# Mutating an antibody Fv against Erwinia TolA

The target is the cell envelope integrity protein TolA from Erwinia, possibly a single domain of it.

Target sequence: MCLYQTTIKQRIQDNFDHAAVYHGQRCAVSIKWGATRRYQVLSTQGDEPLCLKAWSTLANAGAMPPPPPEIASGLLLDFRP

Starting Fv, with heavy (H:) and light (L:) chains each numbered sequentially: VH: QVQLVQSGAEVKKPGSSVKVSCKASGGSFNNLFISWVRQAPGQGLEWMGWIFPFVGDINYAQKFQGRVIITADESSNTAYMELNSLKSEDTAVYYCAKMRLLTSPDKPTWPSFTLPIWGQGTMVTVSS VL: DIVLTQTPLSLPVSLGDQASISCRSSQSLVDSYGNNYLHWYLQKPGQSPKLLIYKASNRASGVPDRFSGSGSGTDFTLKISRVEAEDLGVYFCSQGSKDYEFTFGAGTKLELK

The predicted pose of the binder on its target:
């Protein structure tokens, strides 16, 4: 289990408010480490309301710790509130 | 269907501020994202920023950072755009528009947006 | 930042002409599935802009068959097979990317000769 990936997923989850409104919806979001010390959204797949909220959450996320050199810079987030 | 109705035209002096409202009705509130776009007379469209009124998530275009304040009142389904320190160059029609994210349950897609629904526009004239 | 360059800026036509409007993106707008995330709007005189074409080639609801969009990657074209009076106005290309910014081309004014 990668501690870094768990930490990043937890930070994004902590910034995802109003999750109950989206109960039963799904959105898979691919993110990649960007040049500005932030994750950039590469793709979404799922229900539009939840995918909009997920995108908005990432747009408003603060700076993140950079990935360690031995770990790939991309993550897949699976939103299932 | 979502409808966007904006406040009326305004005439302002240089150095003052203007606050334009955009009231939304109809549609699902939990995915109502509002962009602000302006158009100077005879000119093109400039994106100013967006807001998700349901939770207050906001993003500003870099050009307008520090001069524009975008807010919302969830209880009245109204978004607001305030532009400070007005100059004659700020004379424009200001639009609000509903954003739609192009996404699919079938495959991953880039986060791309259209603006399918626009308010009627609010003319703001800045003159001495 | 992605820059969209439209040509021409003004396009005089006669009714019944074919019209062709170009939009070039400073960065590729095609994904690995071949989707092109470039959109077109028409603003008729005195009106708000209206979505015309999305994802380069898909007509929005109610848009007549005489409008077609094409292109891939960085070069995109909007064509009108037979211009009608209701088609006059300013055409804008647009993109909203994963960079959280939205951009428009400068516009192409379709007008009578």
């Amino acid at each position: 289990m990668c501690l870094y990936q768990t930490t990043i997923k937890q930070r994004i989850q902590d910034n995802f408010d109003h999750a109950a409104v989206y109960h039963g919806q799904r959105c898979a979001v691919s993110i990649k480490w960007g040049a500005t010390r932030r994750y950039q959204v590469l793709s979404t797949q799922g229900d539009e309301p939840l995918c909009l909220k997920a995108w908005s959450t990432l747009a408003n996320a603060g700076a993140m710790p950079p990935p360690p050199p031995e770990i790939a810079s991309g993550l897949l987030l699976d939103f299932r509130p | 269907q979502v409808q966007l109705v904006q406040s009326g035209a305004e005439v302002k002096k240089p150095g003052s501020s203007v606050k334009v409202s955009c009231k939304a009705s109809g549609g699902s509130f939990n995915n109502l994202f509002i962009s602000w776009v302006r158009q100077a007379p005879g000119q093109g469209l400039e994106w100013m920023g967006w807001i998700f009124p349901f939770v207050g998530d906001i993003n500003y275009a870099q050009k307008f950072q520090g001069r524009v304040i975008i807010t919302a009142d969830e209880s009245s389904n109204t978004a607001y755009m305030e532009l400070n320190s007005l100059k004659s160059e700020d004379t424009a029609v200001y639009y609000c528009a509903k954003m739609r994210l192009l996404t699919s349950p079938d495959k991953p897609t880039w986060p791309s947006f259209t603006l399918p629904i626009w308010g009627q526009g609010t003319m703001v004239t800045v003159s001495s | 930042d992605i820059v969209l360059t439209q040509t021409p800026l003004s396009l005089p036509v006669s009714l019944g002409d074919q019209a062709s409007i170009s939009c070039r993106s400073s960065q590729s707008l095609v994904d690995s599935y071949g989707n092109n995330y470039l959109h077109w709007y028409l603003q008729k005189p005195g009106q708000s802009p209206k979505l015309l074409i999305y994802k380069a080639s898909n007509r929005a609801s109610g848009v007549p068959d005489r409008f077609s969009g094409s292109g891939s990657g960085t070069d995109f074209t909007l064509k009108i097979s037979r211009v009608e009076a209701e088609d006059l106005g300013v055409y804008f290309c647009s993109q909203g990317s994963k960079d959280y910014e939205f951009t428009f081309g400068a516009g192409t004014k379709l007008e009578l000769k």

All structures and outcomes here are model predictions, and none has been checked by experiment.

## H:D57Q/L:D99Y

What happens when aspartates in CDR-H2 and CDR-L3 become glutamine and tyrosine?

Prediction: The mutant ranks about level with the starting design, which remains the parent sequence. H:Gln57 gives up the salt bridge to target Lys53 but stays against TolA's Ser56 and Asn60, hydrogen-bonding to the Ser56 backbone. L:Tyr99 loses the hydrogen bond to target Gln40. Neither charge appears essential.

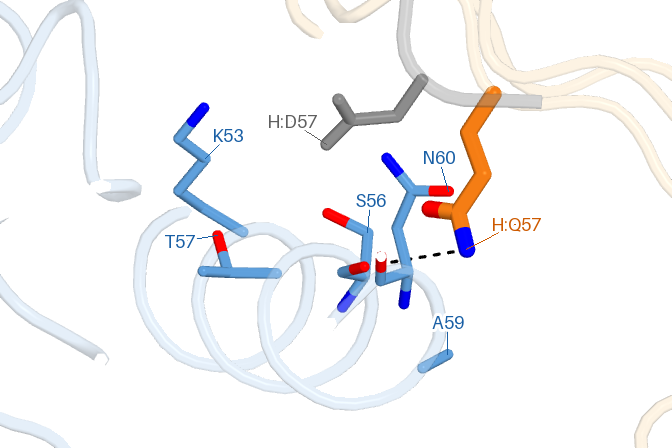
H:D57Q near target Lys53, Ser56 and Asn60, with the old side chain gray, the new one orange and target residues blue. These views use one predicted model apiece and draw its polar contacts as dashes; the text goes by what most predictions agree on, which may be fewer bonds.

## H:S104N/H:K107N

What do two asparagines do in CDR-H3?

Prediction: The ranking is essentially unchanged, and neither mutation is kept. H:Asn104 preserves serine's backbone hydrogen bond to target Gly46, which requires no particular side chain. H:Asn107, like the lysine, only grazes TolA's Thr44 and Gln45.

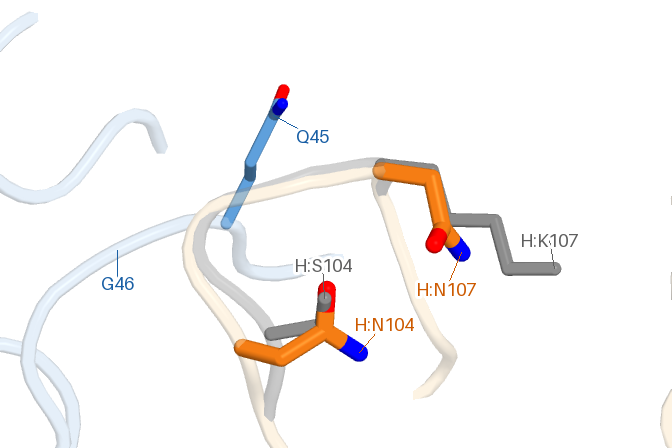
H:S104N/H:K107N with target Gln45 and Gly46.

## H:N31F/H:P108V

How does phenylalanine in CDR-H1 fare alongside valine in CDR-H3?

Prediction: The mutant ranks worse. H:Asn31 lies against target Pro49 and Leu52, whereas the phenylalanine turns to Val21 and Tyr22, which H:Asn30 no longer reaches. H:Val108 keeps proline's contact with target Gln45. The ring may crowd its neighbor, though losing proline's rigidity could also matter.

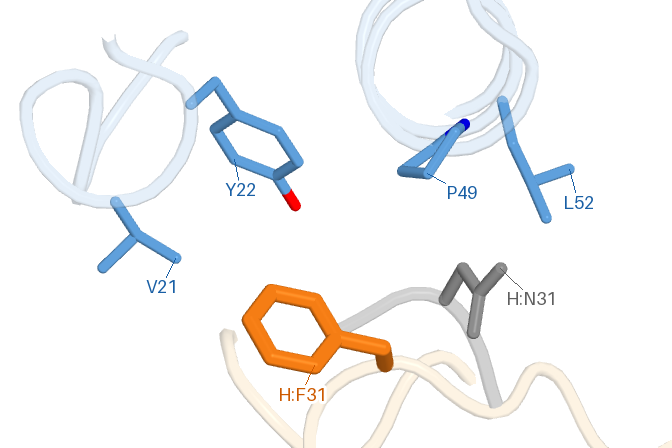
H:N31F with target Val21, Tyr22, Pro49 and Leu52.

## H:P105R/H:P111I

What follows when two CDR-H3 prolines become arginine and isoleucine?

Prediction: The modelled interface improves, and this mutant becomes the parent sequence. H:Arg105 retains the backbone hydrogen bond to target Gln45, touches Gly46 and adds a salt bridge to Asp47. H:Ile111 keeps the nonpolar contacts with TolA's Val41 and Trp55 and gains a backbone hydrogen bond to Leu42.

Proline has no amide hydrogen to donate, so replacing it plausibly lets the loop pair with the target strand. Either mutation, or both, could account for the gain.

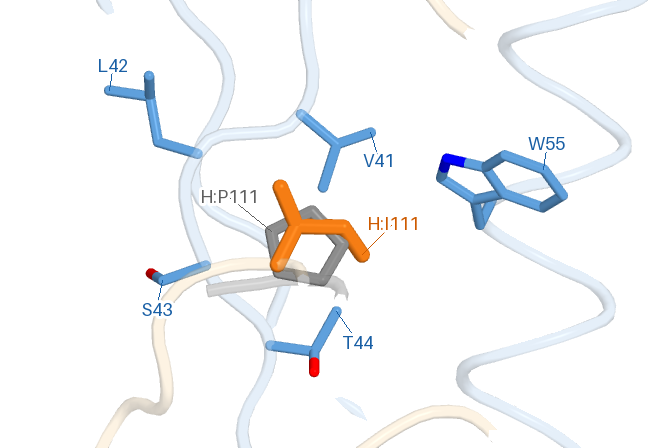
H:P111I with target Val41, Leu42 and Trp55.

## H:F54M

Can methionine stand in for this CDR-H2 phenylalanine?

Prediction: Predicted affinity is lower. H:Phe54 rests on target His18 and Val21, while methionine finds no stable contact, and H:Asn30 also leaves Val21 and Tyr22. A flexible chain seems a poor substitute for a flat ring here.

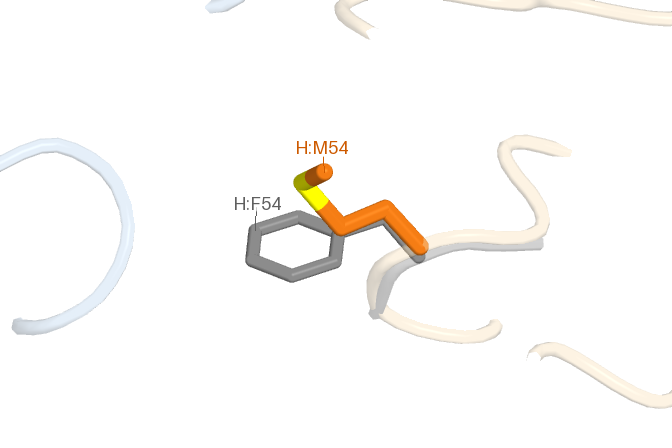
H:F54M, with the old binder overlaid on the new pose and no target residue near enough to draw.

## H:N30F/H:I111P

What if CDR-H1 gains a phenylalanine while proline returns to CDR-H3?

Prediction: The mutant is inferior by the score. H:Phe30 contacts target Val21 and Pro49 but lacks asparagine's backbone hydrogen bond to Tyr22. H:Pro111 still meets TolA's Val41 and Trp55, yet the bond to Leu42 disappears. That fits a role for strand pairing, without isolating it.

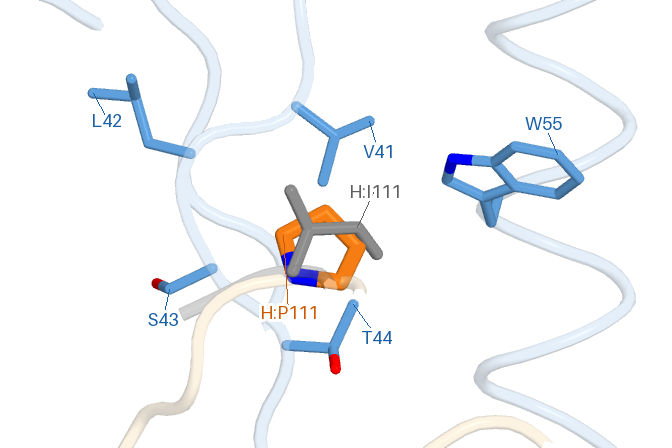
H:I111P with target Val41, Leu42 and Trp55.

## H:I58A/H:T103G

What comes of shortening side chains in both CDR-H2 and CDR-H3?

Prediction: The mutant ranks far worse. H:Thr103 hydrogen-bonds to target Thr44, including its backbone, and leans against Glu48; glycine does none of this. H:Ala58 loses isoleucine's backbone hydrogen bond to target Asn60, and H:Asn30 lets go too. Both loops probably lose support, and the cost cannot be divided between them.

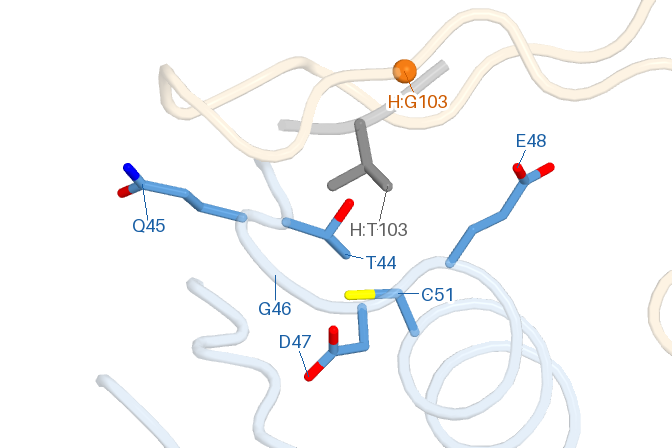
H:T103G with target Thr44 and Glu48.

## H:N31Y/H:K107L

How do tyrosine in CDR-H1 and leucine in CDR-H3 compare with the parent sequence?

Prediction: The pair is predicted to weaken binding. H:Tyr31 keeps the contact with target Pro49 and reaches Tyr22, from which H:Asn30 withdraws. H:Leu107 stays as peripheral as lysine. Crowding by the ring is possible, but so is a cost from exposing leucine to water.

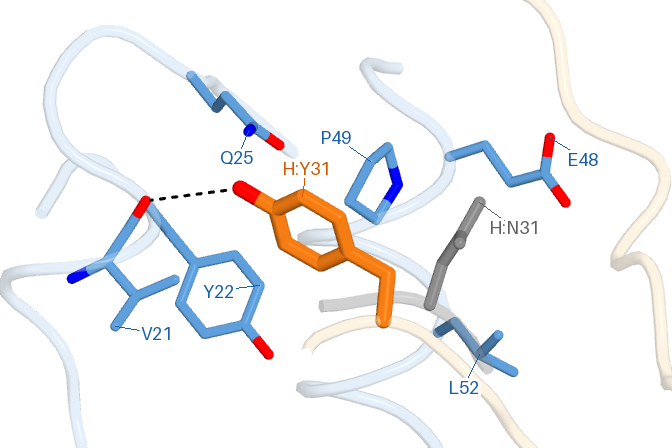
H:N31Y with target Tyr22 and Pro49.

## H:F33G

What happens when this CDR-H1 side chain is removed?

Prediction: The modelled interface deteriorates. H:Phe33 covers Leu52 and Ser56 on a target helix, and glycine reaches neither. H:Asn30 loses its contacts as well. The ring probably fills space against the helix that the backbone alone cannot.

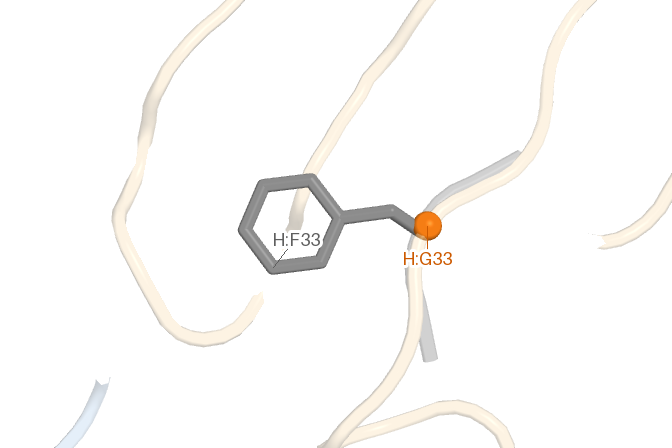
H:F33G, with the old binder superimposed on the new pose and no target residue within drawing range.

## L:D99Y/L:Y100L

What if CDR-L3 carries its tyrosine one position earlier, followed by leucine?

Prediction: This mutant ranks worse. L:Leu100 still touches target Trp55 and Ala59 but has no hydroxyl to maintain tyrosine's hydrogen bond to the Tyr39 backbone. L:Tyr99 loses the bond to target Gln40, and several CDR-H2 contacts fade. Since L:D99Y appeared earlier in a neutral mutant, L:Y100L is the likelier cause.

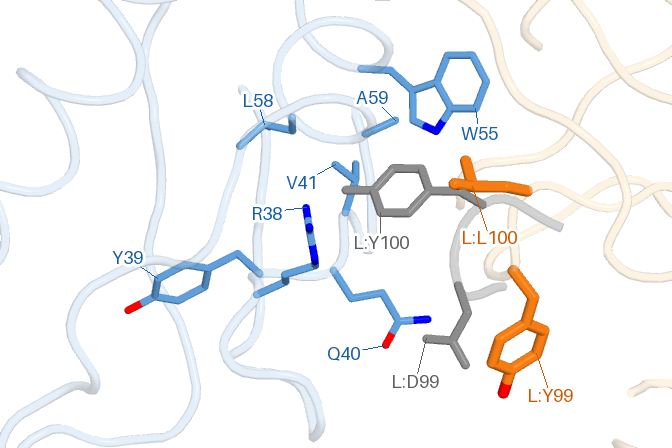
L:D99Y/L:Y100L with target Tyr39, Gln40, Trp55 and Ala59.

## H:F33S/H:L101R

How does the interface respond to serine in CDR-H1 and arginine in CDR-H3?

Prediction: Predicted affinity is much lower. H:Ser33 abandons target Leu52 and Ser56. H:Leu101 nestles against TolA's Cys51 and Leu52 and makes a backbone hydrogen bond to Glu48, whereas arginine only brushes these residues and forms no salt bridge. Together the mutations likely strip nonpolar cover from the helix.

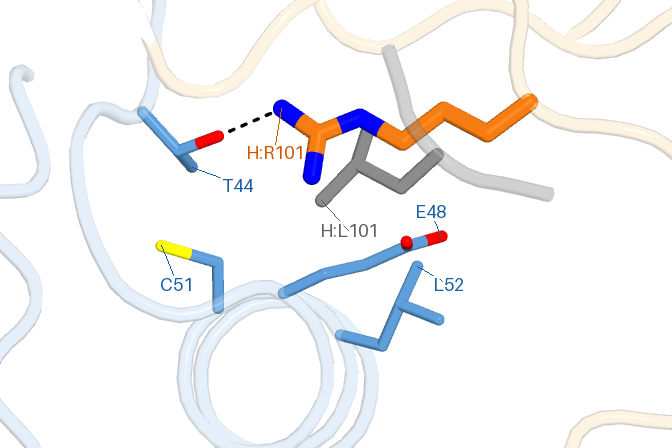
H:L101R with target Glu48, Cys51 and Leu52.

## H:R105S/L:Y100E

What is the effect of serine in CDR-H3 with glutamate in CDR-L3?

Prediction: The mutant is inferior to the parent sequence by the score. H:Ser105 keeps the backbone bond to target Gln45 but loses Gly46 and the Asp47 salt bridge. L:Glu100 holds none of tyrosine's contacts with TolA's Tyr39, Trp55 and Ala59. A carboxylate suits that largely nonpolar patch poorly, though either loss may contribute.

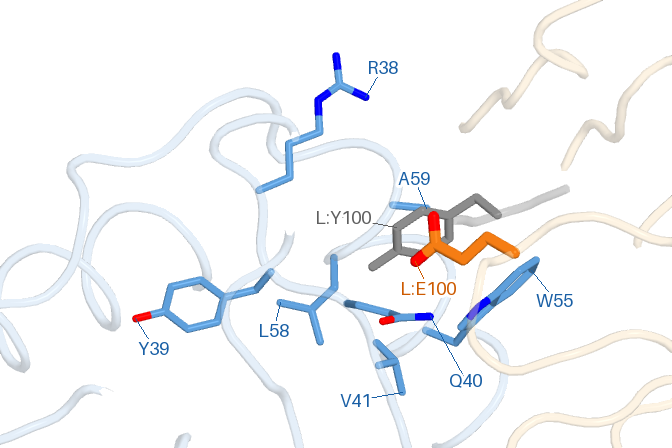
L:Y100E with target Tyr39, Trp55 and Ala59.

## H:M99E/H:T109V

What do glutamate and valine change in CDR-H3?

Prediction: Predicted affinity is about the same, so the parent sequence stays. H:Glu99 drops methionine's contact with target Trp55, while H:Val109 preserves threonine's backbone pairing with Thr44. New contacts from H:Phe52 to TolA's Leu52 and Ser56 may offset this and other losses.

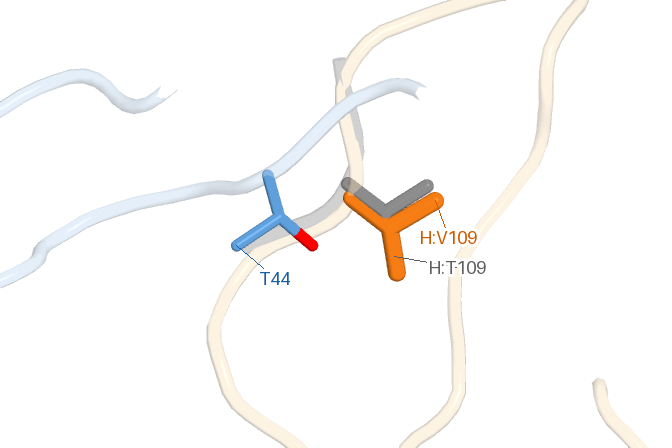
H:T109V with target Thr44.

## H:F33Y

Does adding a hydroxyl to this CDR-H1 ring matter?

Prediction: The mutation is predicted to weaken binding. Tyrosine keeps target Leu52 but loses Ser56, gains no hydrogen bond and is accompanied by loss of the H:Asn30 contacts. With glycine also ranking worse, the site seems to prefer phenylalanine's particular size and nonpolar tip.

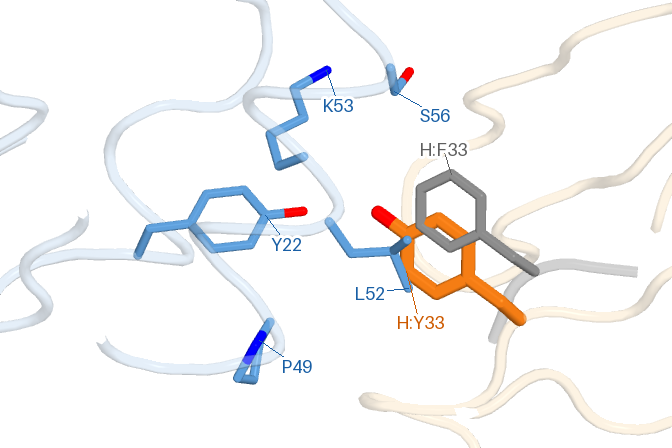
H:F33Y with target Leu52 and Ser56.

## H:F54A

How does alanine do in place of this CDR-H2 ring?

Prediction: It ranks worse. The contacts with target His18 and Val21 vanish, along with those of H:Asn30, just as with methionine. Neither a small nor a long nonpolar side chain replaces the ring, suggesting that its shape matters.

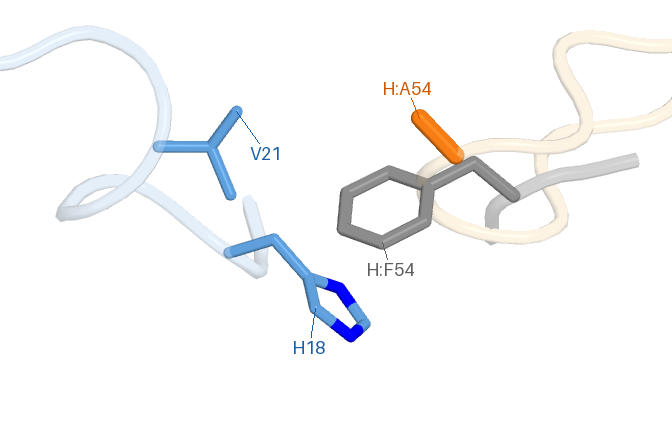
H:F54A with target His18 and Val21.

## H:N31R/H:I111M

What results from arginine in CDR-H1 and methionine in CDR-H3?

Prediction: The modelled interface deteriorates. H:Arg31 keeps target Pro49, reaches Leu52 and forms a salt bridge with Glu48. H:Met111 retains isoleucine's contacts and adds target Thr44, while H:Asn30 detaches. These contacts do not readily explain the result, although immobilizing long, flexible side chains may carry a cost.

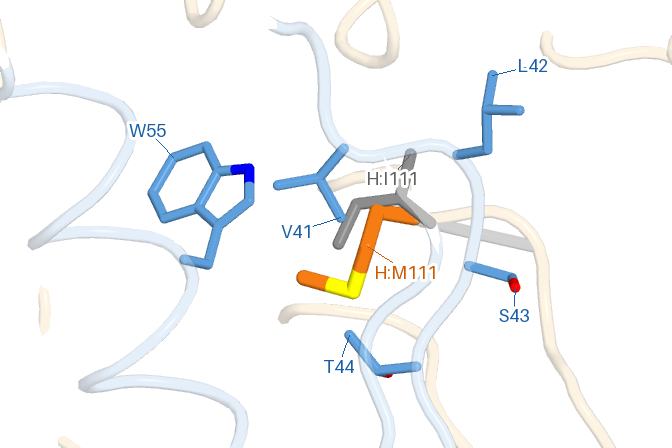
H:I111M with target Val41, Leu42, Thr44 and Trp55.

## H:N31S

What does serine alone do at this CDR-H1 position?

Prediction: The mutant ranks better and becomes the parent sequence. Serine gives up asparagine's contact with target Pro49, and H:Asn30 leaves Val21 and Tyr22. In CDR-H2, however, H:Val55 gains target Lys53, and H:Asn59 hydrogen-bonds to Arg38 and meets Ala59.

A smaller residue may let the Fv settle differently, consistent with the poorer showing of mutants carrying bulky residues here. The H:Asn30 contacts disappear in both better and worse mutants, so their loss alone is a weak explanation for earlier declines.

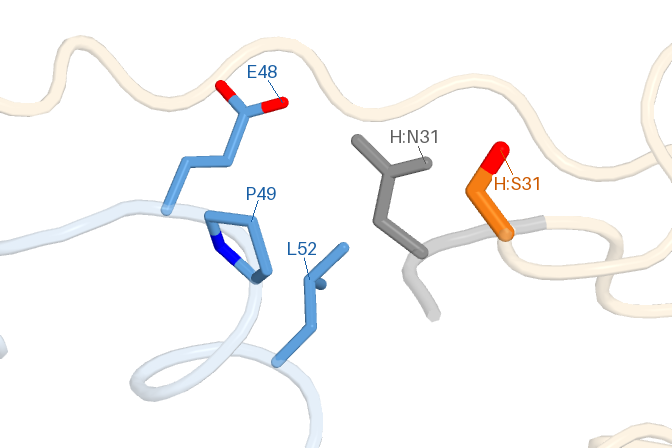
H:N31S with target Glu48, Pro49 and Leu52.

## H:V55P

What happens when proline replaces this CDR-H2 valine?

Prediction: Predicted affinity is far lower, and the mutation is not kept. Proline loses valine's contacts with target His18 and Lys53, while H:Phe33, H:Trp50 and H:Asp57 each lose some of their hold on the helix. Gains at H:Leu101 and H:Thr103 do not compensate. Proline's constrained backbone probably distorts CDR-H2.

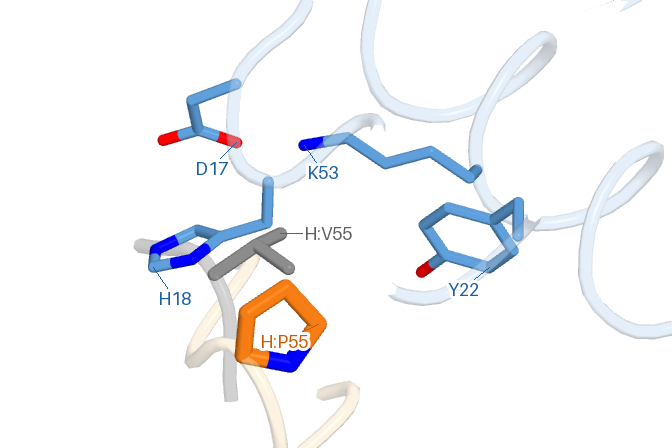
H:V55P with target His18 and Lys53.

## The final design

The best design carries H:N31S/H:P105R/H:P111I. It ranks far better than the start, and its interface is predicted with confidence.

Final sequence: VH: QVQLVQSGAEVKKPGSSVKVSCKASGGSFNSLFISWVRQAPGQGLEWMGWIFPFVGDINYAQKFQGRVIITADESSNTAYMELNSLKSEDTAVYYCAKMRLLTSRDKPTWISFTLPIWGQGTMVTVSS VL: DIVLTQTPLSLPVSLGDQASISCRSSQSLVDSYGNNYLHWYLQKPGQSPKLLIYKASNRASGVPDRFSGSGSGTDFTLKISRVEAEDLGVYFCSQGSKDYEFTFGAGTKLELK

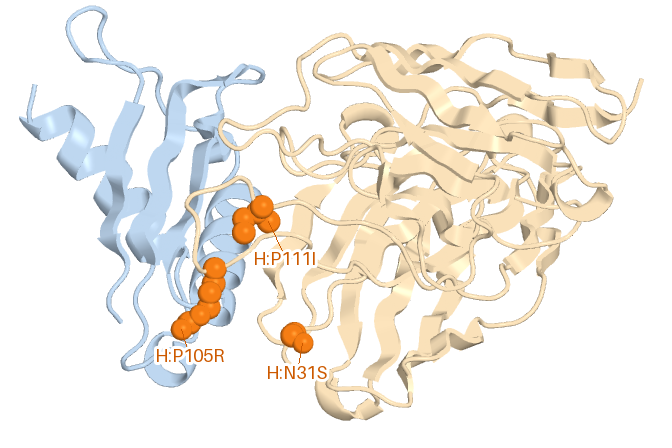
The final complex, with TolA pale blue, the Fv pale orange and side chains that differ from the start as orange spheres.

## What does TolA want from a binder?

The predictions favor nonpolar cover over the target helix bearing Leu52, Trp55, Ser56 and Ala59, supplied by H:Phe33, H:Trp50, H:Leu101, H:Ile111, H:Phe113 and L:Tyr100. The light-chain tyrosine also offers a hydrogen bond to the target's Tyr39 backbone. Near TolA's His18 and Val21, they favor the ring of H:Phe54 and the compact H:Val55. Single mutants support H:Phe33, H:Phe54 and H:Val55 most directly.

Along the target strand, they favor backbone hydrogen bonding from CDR-H3. In the final model, H:Thr109 pairs with Thr44 and H:Trp110 bonds to Leu42. The Asp47 salt bridge of H:Arg105 and the Leu42 bond of H:Ile111 are no longer evident, so the benefit of those mutations may lie partly in loop shape.

Elsewhere, the predictions favor a small serine at H:31 and tolerate the substitutions tried together at H:104 and H:107. They argue against proline at H:55 and, less directly, against bulk at H:31, charge at H:101 or L:100, and trimming H:Ile58 and H:Thr103 together. Extra contacts alone are no guarantee of higher predicted affinity.